# Reading the interface of a minibinder against DNA phosphorothioation-associated protein 4

The most distinctive residue at this site is a phenylalanine on a loop near the target's C-terminus, beside a largely hydrophobic helical surface. The target is DNA phosphorothioation-associated protein 4 from Cyanophyceae, or possibly one domain of it. All structures and binding outcomes here are computed, not measured.

Target: MADIRVKVAKDKADLVKALKAGEGSTGPFNTYAEIVTFGAAFGFSKGKRVPFDQASRRDPDPIPGDQFKNRGLMDLIAVVATKDPKVLQNSEEAIQAKAKIFEEYANGGFEILEKQLVGVTDTSQQILLLVKSSTISFDSEDLDILDFL

Starting binder, 78 residues in three helices: DELYEKLLEMIKEMEEELGGDEEEIEILEEMKEMAEYMIETGSFDEKAAKKIASKFVDVIFFMFEKKIKKKLIKKLKK

Predicted starting complex, target first:
């Protein structure tokens, strides 16, 4: 069950490296798994899912599924995207579908992020601003949805 | 019904992972209420699933906001 590997699009590898804290980088995230989780959440919140043909192979490597702490997000996104609860099964086919959906939403989120980070050297502050604006845009439409429950 | 039980289990796991901040707990409790409502009505609802996923996204954003704010506060204390 720990065979899920989530890939980063090759053309987003430099962005993802810049967002990671470590050797000469001041990014806000501690692991590639956190970056991909944020990217997928951000892309999903904006409704942007972008397939890619070429994945990063070396930096970042495909990320093992056991490095993700918020696996519920991957499951929920997959159910919404497929409209099919079979995606939650432990079959190899279902596991691969979840990973593909997650990485494609992350790619969509990264596409938006790279445009908003052009020329930015302190990504921590910029990411904080983006997070705050995303939660603000949640209010009015979500309240309408709640009324119909 | 099986899907809704899996959703509730996932929410319980998130409570253990996030644990502590009252705002995070309130969001998780709202998600539990919506999942229980779907189970009580006995139907899978795409709209409800989107709502739960959106709330989970908000929990993720809130978690990262807190982590980043803590790093920035440390910088300001110098």
């Amino acid at each position: 069950m720990a065979d899920i590997r989530v890939k980063v699009a090759k053309d987003k590898a430099d962005l993802v490296k810049a967002l990671k804290a470590g050797e000469g980088s001041t990014g806000p995230f501690n692991t590639y798994a956190e970056i991909v989780t944020f990217g997928a959440a951000f892309g999903f919140s904006k409704g942007k899912r972008v397939p890619f043909d070429q994945a990063s192979r070396r930096d970042p490597d495909p990320i093992p599924g056991d490095q993700f702490k918020n696996r519920g997000l991957m499951d929920l996104i997959a159910v919404v995207a497929t409209k099919d609860p079979k995606v939650l099964q432990n079959s190899e086919e279902a596991i691969q579908a979840k990973a593909k959906i997650f990485e494609e939403y992350a790619n969509g989120g990264f596409e938006i992020l790279e445009k908003q980070l052009v020329g930015v050297t302190d990504t921590s502050q910029q990411i904080l601003l983006l997070v705050k604006s995303s939660t603000i845009s949640f209010d009015s439409e979500d309240l309408d949805i709640l009324d119909f429950l | 019904d099986e899907l809704y039980e899996k959703l509730l289990e996932m929410i319980k796991e998130m409570e253990e992972e996030l644990g502590g901040d009252e705002e995070e707990i309130e969001i998780l409790e709202e998600m539990k209420e919506m999942a229980e409502y779907m189970i009580e009505t006995g139907s899978f609802d795409e709209k409800a699933a989107k709502k739960i996923a959106s709330k989970f996204v908000d929990v993720i954003f809130f978690m990262f906001e807190k982590k980043i704010k803590k790093k920035l506060i440390k910088k300001l204390k110098k």

Mutations are always in the binder, and each mutant is made from and compared with the parent, the best design so far.

## Along helix 3

According to the prediction, p.Phe62Leu binds no differently from the parent. Neither side chain keeps steady contact with the target, so there is probably little to gain or lose. The parent stays.

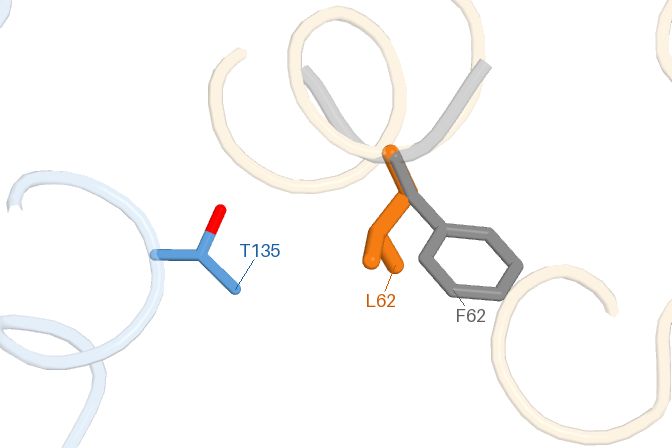
Binder p.Phe62Leu near target Thr135, with the old side chain gray, the new one orange and target residues blue. Dashes in these pictures mark polar contacts in a single prediction; the text goes by what most predictions agree on, which may be fewer bonds.

The p.Ile68Phe mutant is essentially unchanged in predicted binding. Isoleucine sits against target Pro28, Ser124, Ile127 and Leu128, and the ring keeps all but Ser124. This greasy patch seems to accept either shape. Ile68 stays.

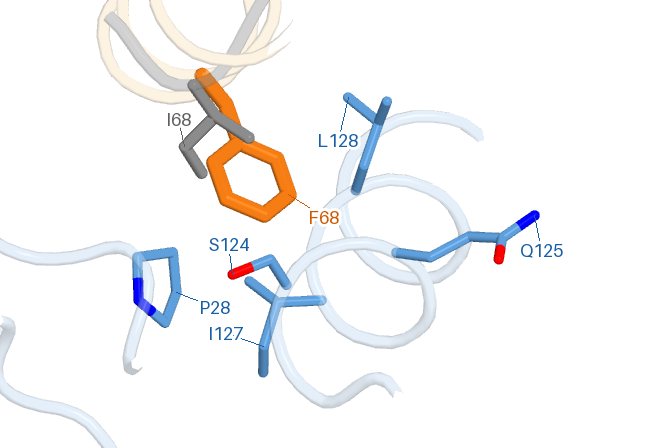
Binder p.Ile68Phe with target Pro28, Ser124, Ile127 and Leu128.

Relative to the parent, p.Lys71Glu is expected to bind about the same. Lysine hydrogen-bonds to target Asn30 and the backbone of Pro28, whereas glutamate finds no steady partner. Those bonds may be worth little because water competes for them. Lys71 stays.

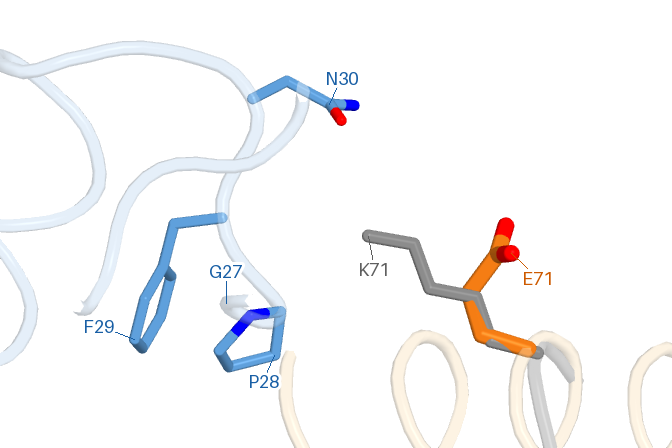
Binder p.Lys71Glu beside the target loop from Gly27 to Asn30.

For p.Phe56Tyr, predicted affinity rises. Both rings lie against target Gly72, Leu73 and Leu76, so the local contacts don't explain the gain. Elsewhere, binder Met31 reaches target Leu76 and binder Phe44 reaches target Pro85, which may reflect slightly different seating. This becomes the parent.

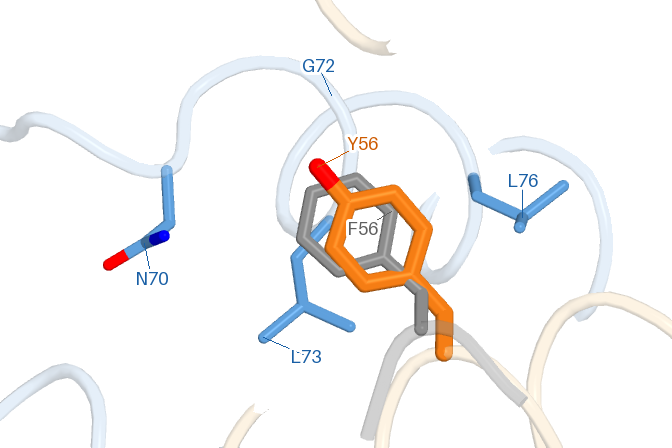
Binder p.Phe56Tyr with target Asn70, Gly72, Leu73 and Leu76.

With p.Glu65Tyr, the binder appears to hold on just as tightly in the model. Both residues touch target Leu128 and Val131. Tyrosine gives up a salt bridge to target Lys132 but also removes a negative charge near target Asp142, and the effects may cancel. Glu65 stays.

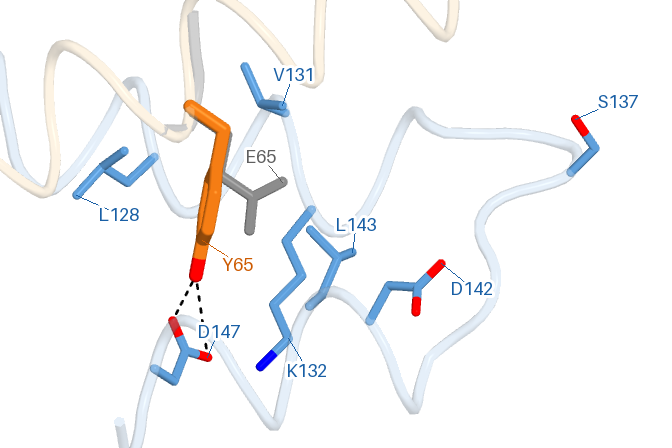
Binder p.Glu65Tyr with target Leu128, Val131, Lys132 and Asp142.

## The edges of the interface

The prediction has p.Glu23Arg + p.Phe62Leu binding better than the parent. Neither position, in helices 2 and 3 respectively, steadily touches the target before or after, although binder Ile60 now meets target Leu73. Leu62 was neutral in an earlier parent, which hints at Arg23 or the combination, but no direct contact explains it. Both are carried forward.

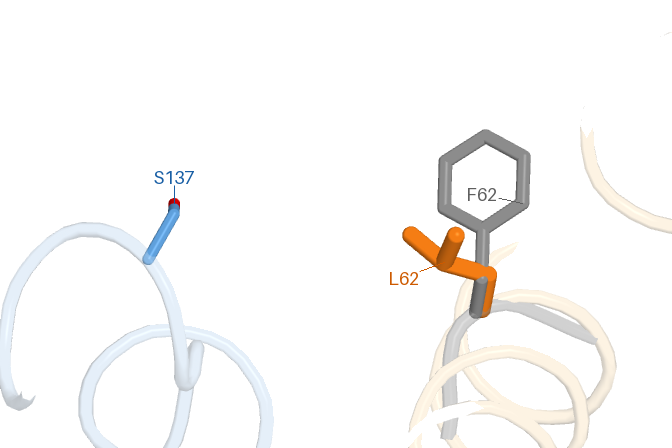
Binder p.Phe62Leu near target Ser137.

The p.Leu3Asp + p.Lys6Glu + p.Met34Leu + p.Asp58Asn mutant has improved predicted binding. In helix 1, Asp3 trades leucine's contact with target Pro85 for a salt bridge to target Lys86 and a backbone hydrogen bond to target Gln89. Glu6 keeps target Gln89 but loses Leu88 and the hydrogen bond to Asn90.

Binder position 34 stays off the target, while position 58 moves from target Ile136 to Phe138. The new charge pair is a plausible contributor, but no mutation is isolated. All four enter the parent.

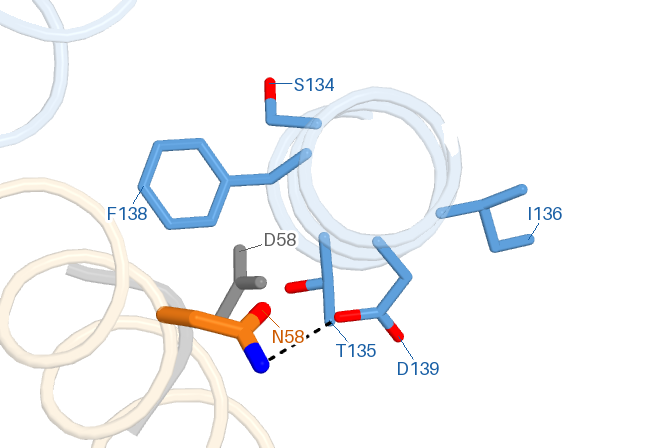
Binder p.Asp58Asn beside target Thr135, Ile136, Phe138 and Asp139.

Against that parent, p.Phe44Leu + p.Lys55Ala is expected to bind far worse. Binder Phe44, in the loop before helix 3, covers target Val79 and Lys83; leucine keeps Lys83 and gains Pro85 but leaves Val79. Binder Lys55 only grazes target Phe138 and Asp142, and alanine still brushes Phe138. I suspect the lost aromatic cover, though either mutation could matter. The parent stays.

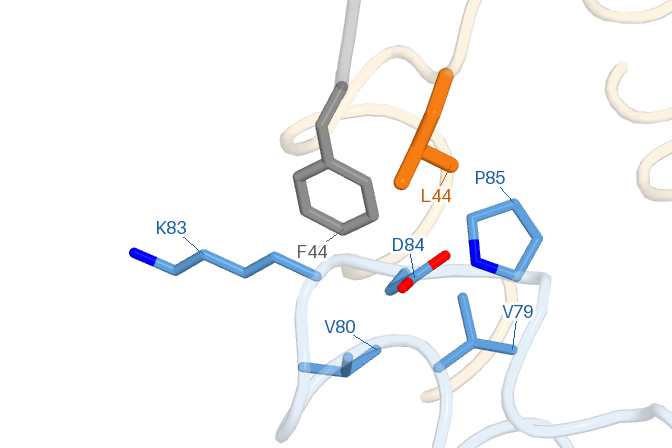
Binder p.Phe44Leu with target Val79, Lys83 and Pro85.

## The hydrophobic surface under helix 3

For p.Ile27Thr + p.Ile68Glu, computed affinity falls sharply. In helix 2, Thr27 loses isoleucine's faint contact with target Leu76. Glu68 keeps target Leu128 but loses Pro28, and the binder shifts position. A carboxylate is probably costly to bury on a patch that accepts isoleucine or phenylalanine, but Thr27 may share the blame. Neither is kept.

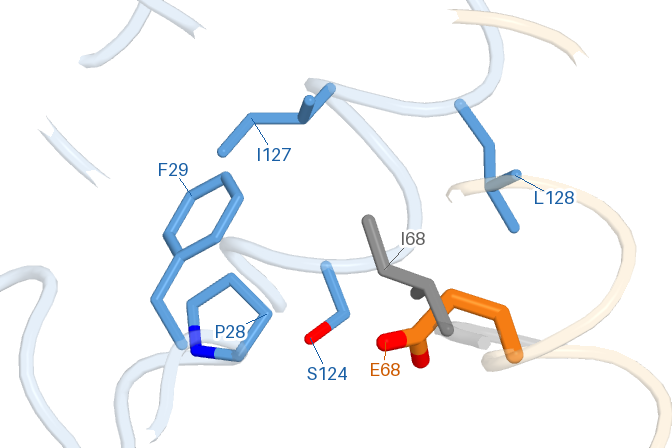
Binder p.Ile68Glu with target Pro28, Ile127 and Leu128.

With p.Phe61Ile, the modelled binder appears to bind about as tightly. Phenylalanine nestles among target Phe38, Ala41, Phe42, Ser45 and Ser134. Isoleucine keeps Ala41 and Phe42 and adds Val131 as the binder resettles. Despite looking like an anchor, the ring seems replaceable by a smaller hydrophobe. Phe61 stays.

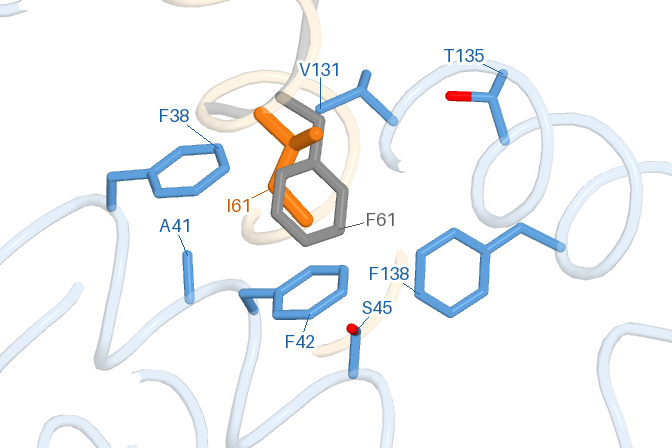
Binder p.Phe61Ile with target Phe38, Ala41, Phe42, Ser45 and Val131.

According to the prediction, p.Met14Gln + p.Ser54Met binds better than the parent. In helix 1, Gln14 gives up methionine's contact with target Asp75. In helix 3, Ser54 touches only target Phe138, whereas methionine also reaches target Phe44, Ser45, Ile136 and Leu149. A long, flexible, nonpolar side chain plausibly suits this recess, though its contribution isn't separated from Gln14's. Both are carried forward.

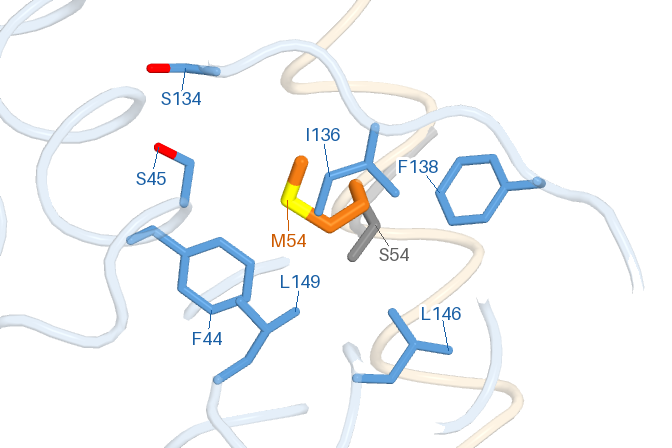
Binder p.Ser54Met with target Phe44, Ser45, Ile136, Phe138 and Leu149.

## From target Gly72 to Pro85, and across to Pro28

The p.Leu28Trp + p.Tyr56Val mutant is badly impaired in predicted binding. Leu28, in helix 2, rests on target Gly72 and Leu76, but tryptophan makes no steady contact. Val56 keeps target Leu73 and Leu76 and loses Gly72. Glycine has no side chain, so it allows a close approach that an oversized residue and an undersized one may each miss. The parent stays.

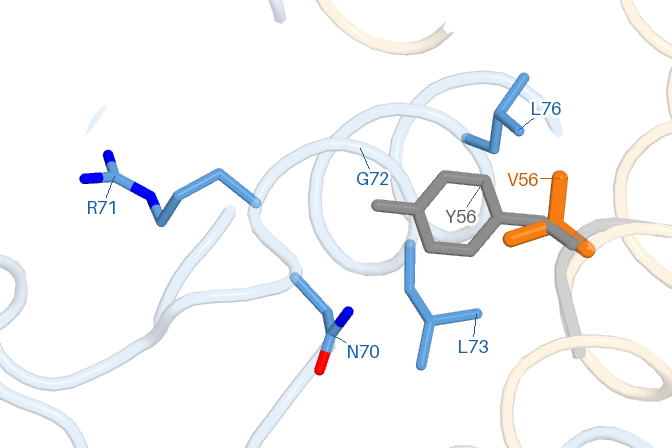
Binder p.Tyr56Val with target Gly72, Leu73 and Leu76.

Relative to the parent, p.Glu6Lys + p.Ile68Phe is expected to bind much the same. Binder position 6 now has no steady target contact with either charge. Phe68 swaps target Ser124 for Phe29 and keeps Pro28, Ile127 and Leu128, again suggesting tolerance of nonpolar shapes. Neither is kept.

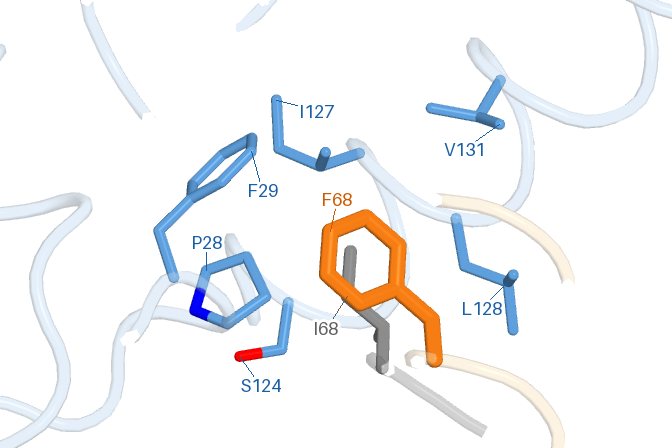
Binder p.Ile68Phe with target Pro28, Phe29, Ser124, Ile127 and Leu128.

For p.Ala35Phe + p.Phe44Thr, predicted affinity drops steeply. Ala35, in helix 2, touches target Pro85; phenylalanine instead meets target Asp75, Leu76 and Leu88. Thr44 stays against target Lys83 and hydrogen-bonds to its backbone, but uncovers Val79 and Pro85.

Binder Leu28 and Met31 lose contacts too. The new ring may wedge helix 2 away, or the missing one may leave a gap, as suspected with Leu44. The parent stays.

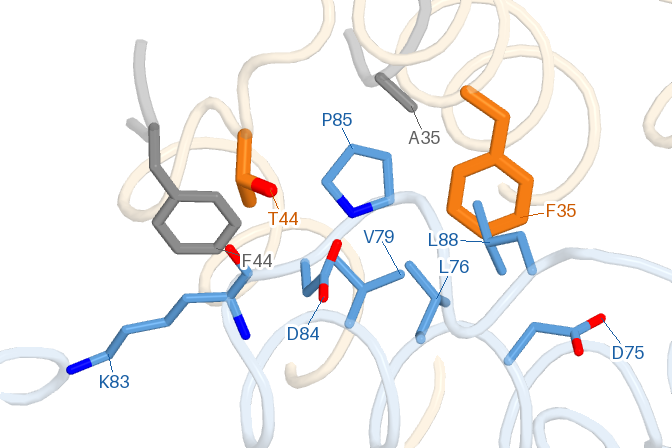
Binder p.Ala35Phe + p.Phe44Thr with target Leu76, Val79, Lys83, Pro85 and Leu88.

With p.Leu28Phe + p.Met63Lys, the binder appears to bind far less tightly in the model. Like tryptophan, Phe28 loses target Gly72 and Leu76. Lys63, in helix 3, loses methionine's contact with target Asn70, and the binder shifts. Position 28 may lack room for a ring, although both aromatics come with a second mutation. Neither is kept.

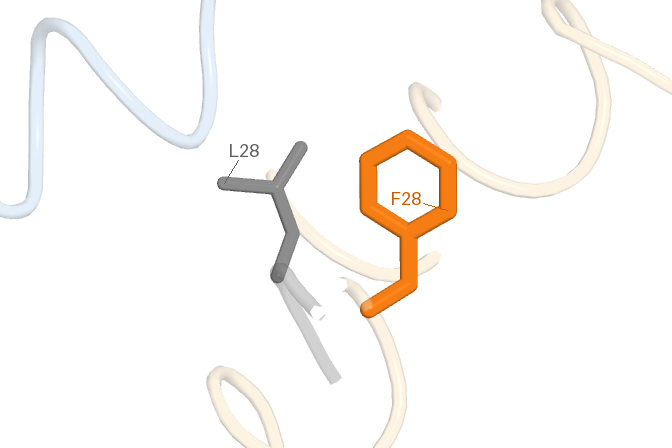
Binder p.Leu28Phe, with the old binder laid onto the new pose and no target residue close enough to draw.

The prediction has p.Met31Val binding far worse than the parent. Methionine stretches from helix 2 to target Leu76 and Val79, while valine only skims Leu76. Binder Leu28 also loses its contacts, and binder Glu24 its hydrogen bond to target Asn70. Valine is short and a poorer helix former, so it probably unseats this stretch. Met31 stays.

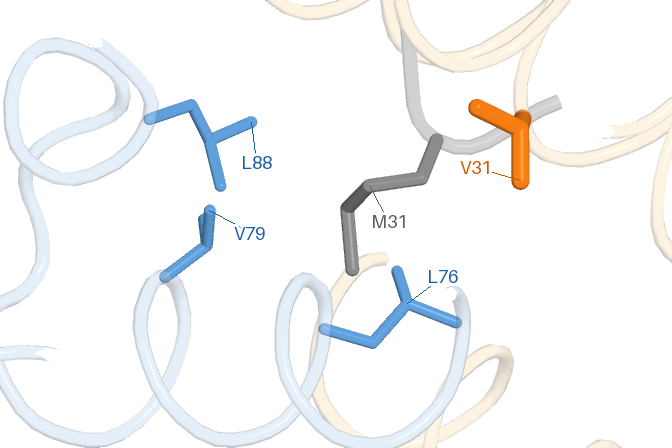
Binder p.Met31Val with target Leu76, Val79 and Leu88.

## Target Phe138 and Leu73

The p.Met54Ser + p.Tyr56Phe mutant is about unchanged in predicted binding. Ser54 retains only target Phe138, which binder Val57 now touches as well, and Phe56 keeps target Gly72, Leu73 and Leu76. Both reversions undo mutations from improved mutants, and the contacts don't explain why that costs so little. Neither Met54 nor the Tyr56 hydroxyl looks essential in this background. The parent stays.

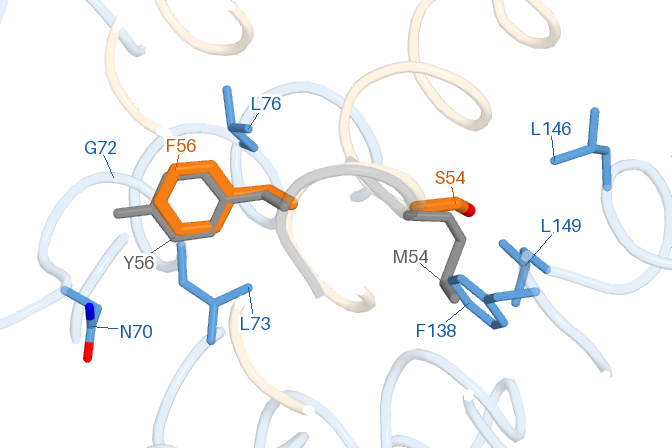
Binder p.Met54Ser + p.Tyr56Phe with target Gly72, Leu73, Leu76, Phe138 and Leu149.

## What this target wants

The best design is the parent that emerged from p.Met14Gln + p.Ser54Met, carrying Asp3, Glu6, Gln14, Arg23, Leu34, Met54, Tyr56, Asn58 and Leu62. It is predicted to bind far better than the start, with a confidently modelled interface.

Final binder: DEDYEELLEMIKEQEEELGGDEREIEILEEMKELAEYMIETGSFDEKAAKKIAMKYVNVIFLMFEKKIKKKLIKKLKK

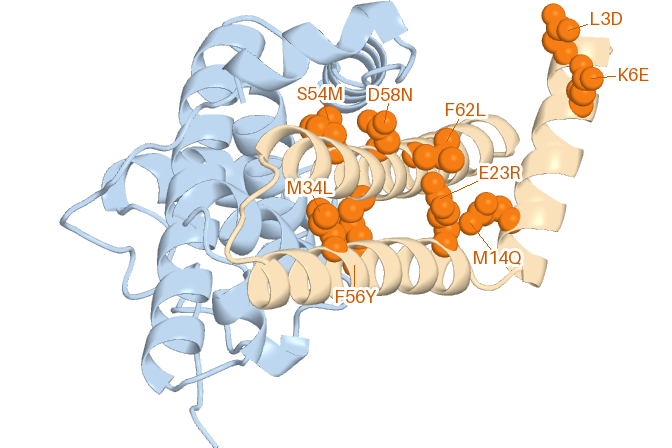
The final complex, with the target pale blue, the binder pale orange and side chains that differ from the start as orange spheres.

The predictions favor well-fitted nonpolar cover over target Gly72, Leu76, Val79 and Pro85. The clearest case is a long side chain at binder position 31. Paired mutations also point toward leucine at 28, a small residue at 35, and aromatics at 44 and 56.

Along helix 3, they favor hydrophobes with some freedom of shape: phenylalanine or isoleucine at 61, facing target Ala41 and Phe42, and at 68, facing target Pro28 and Leu128. Met54 fills the recess beside target Phe138 but seems optional. The polar residues tested at binder positions 65 and 71 look replaceable.

On these predictions, avoid shortening binder Met31. With less certainty, also avoid rings at 28 or 35, smaller residues at 44 or 56, and a negative charge at 68.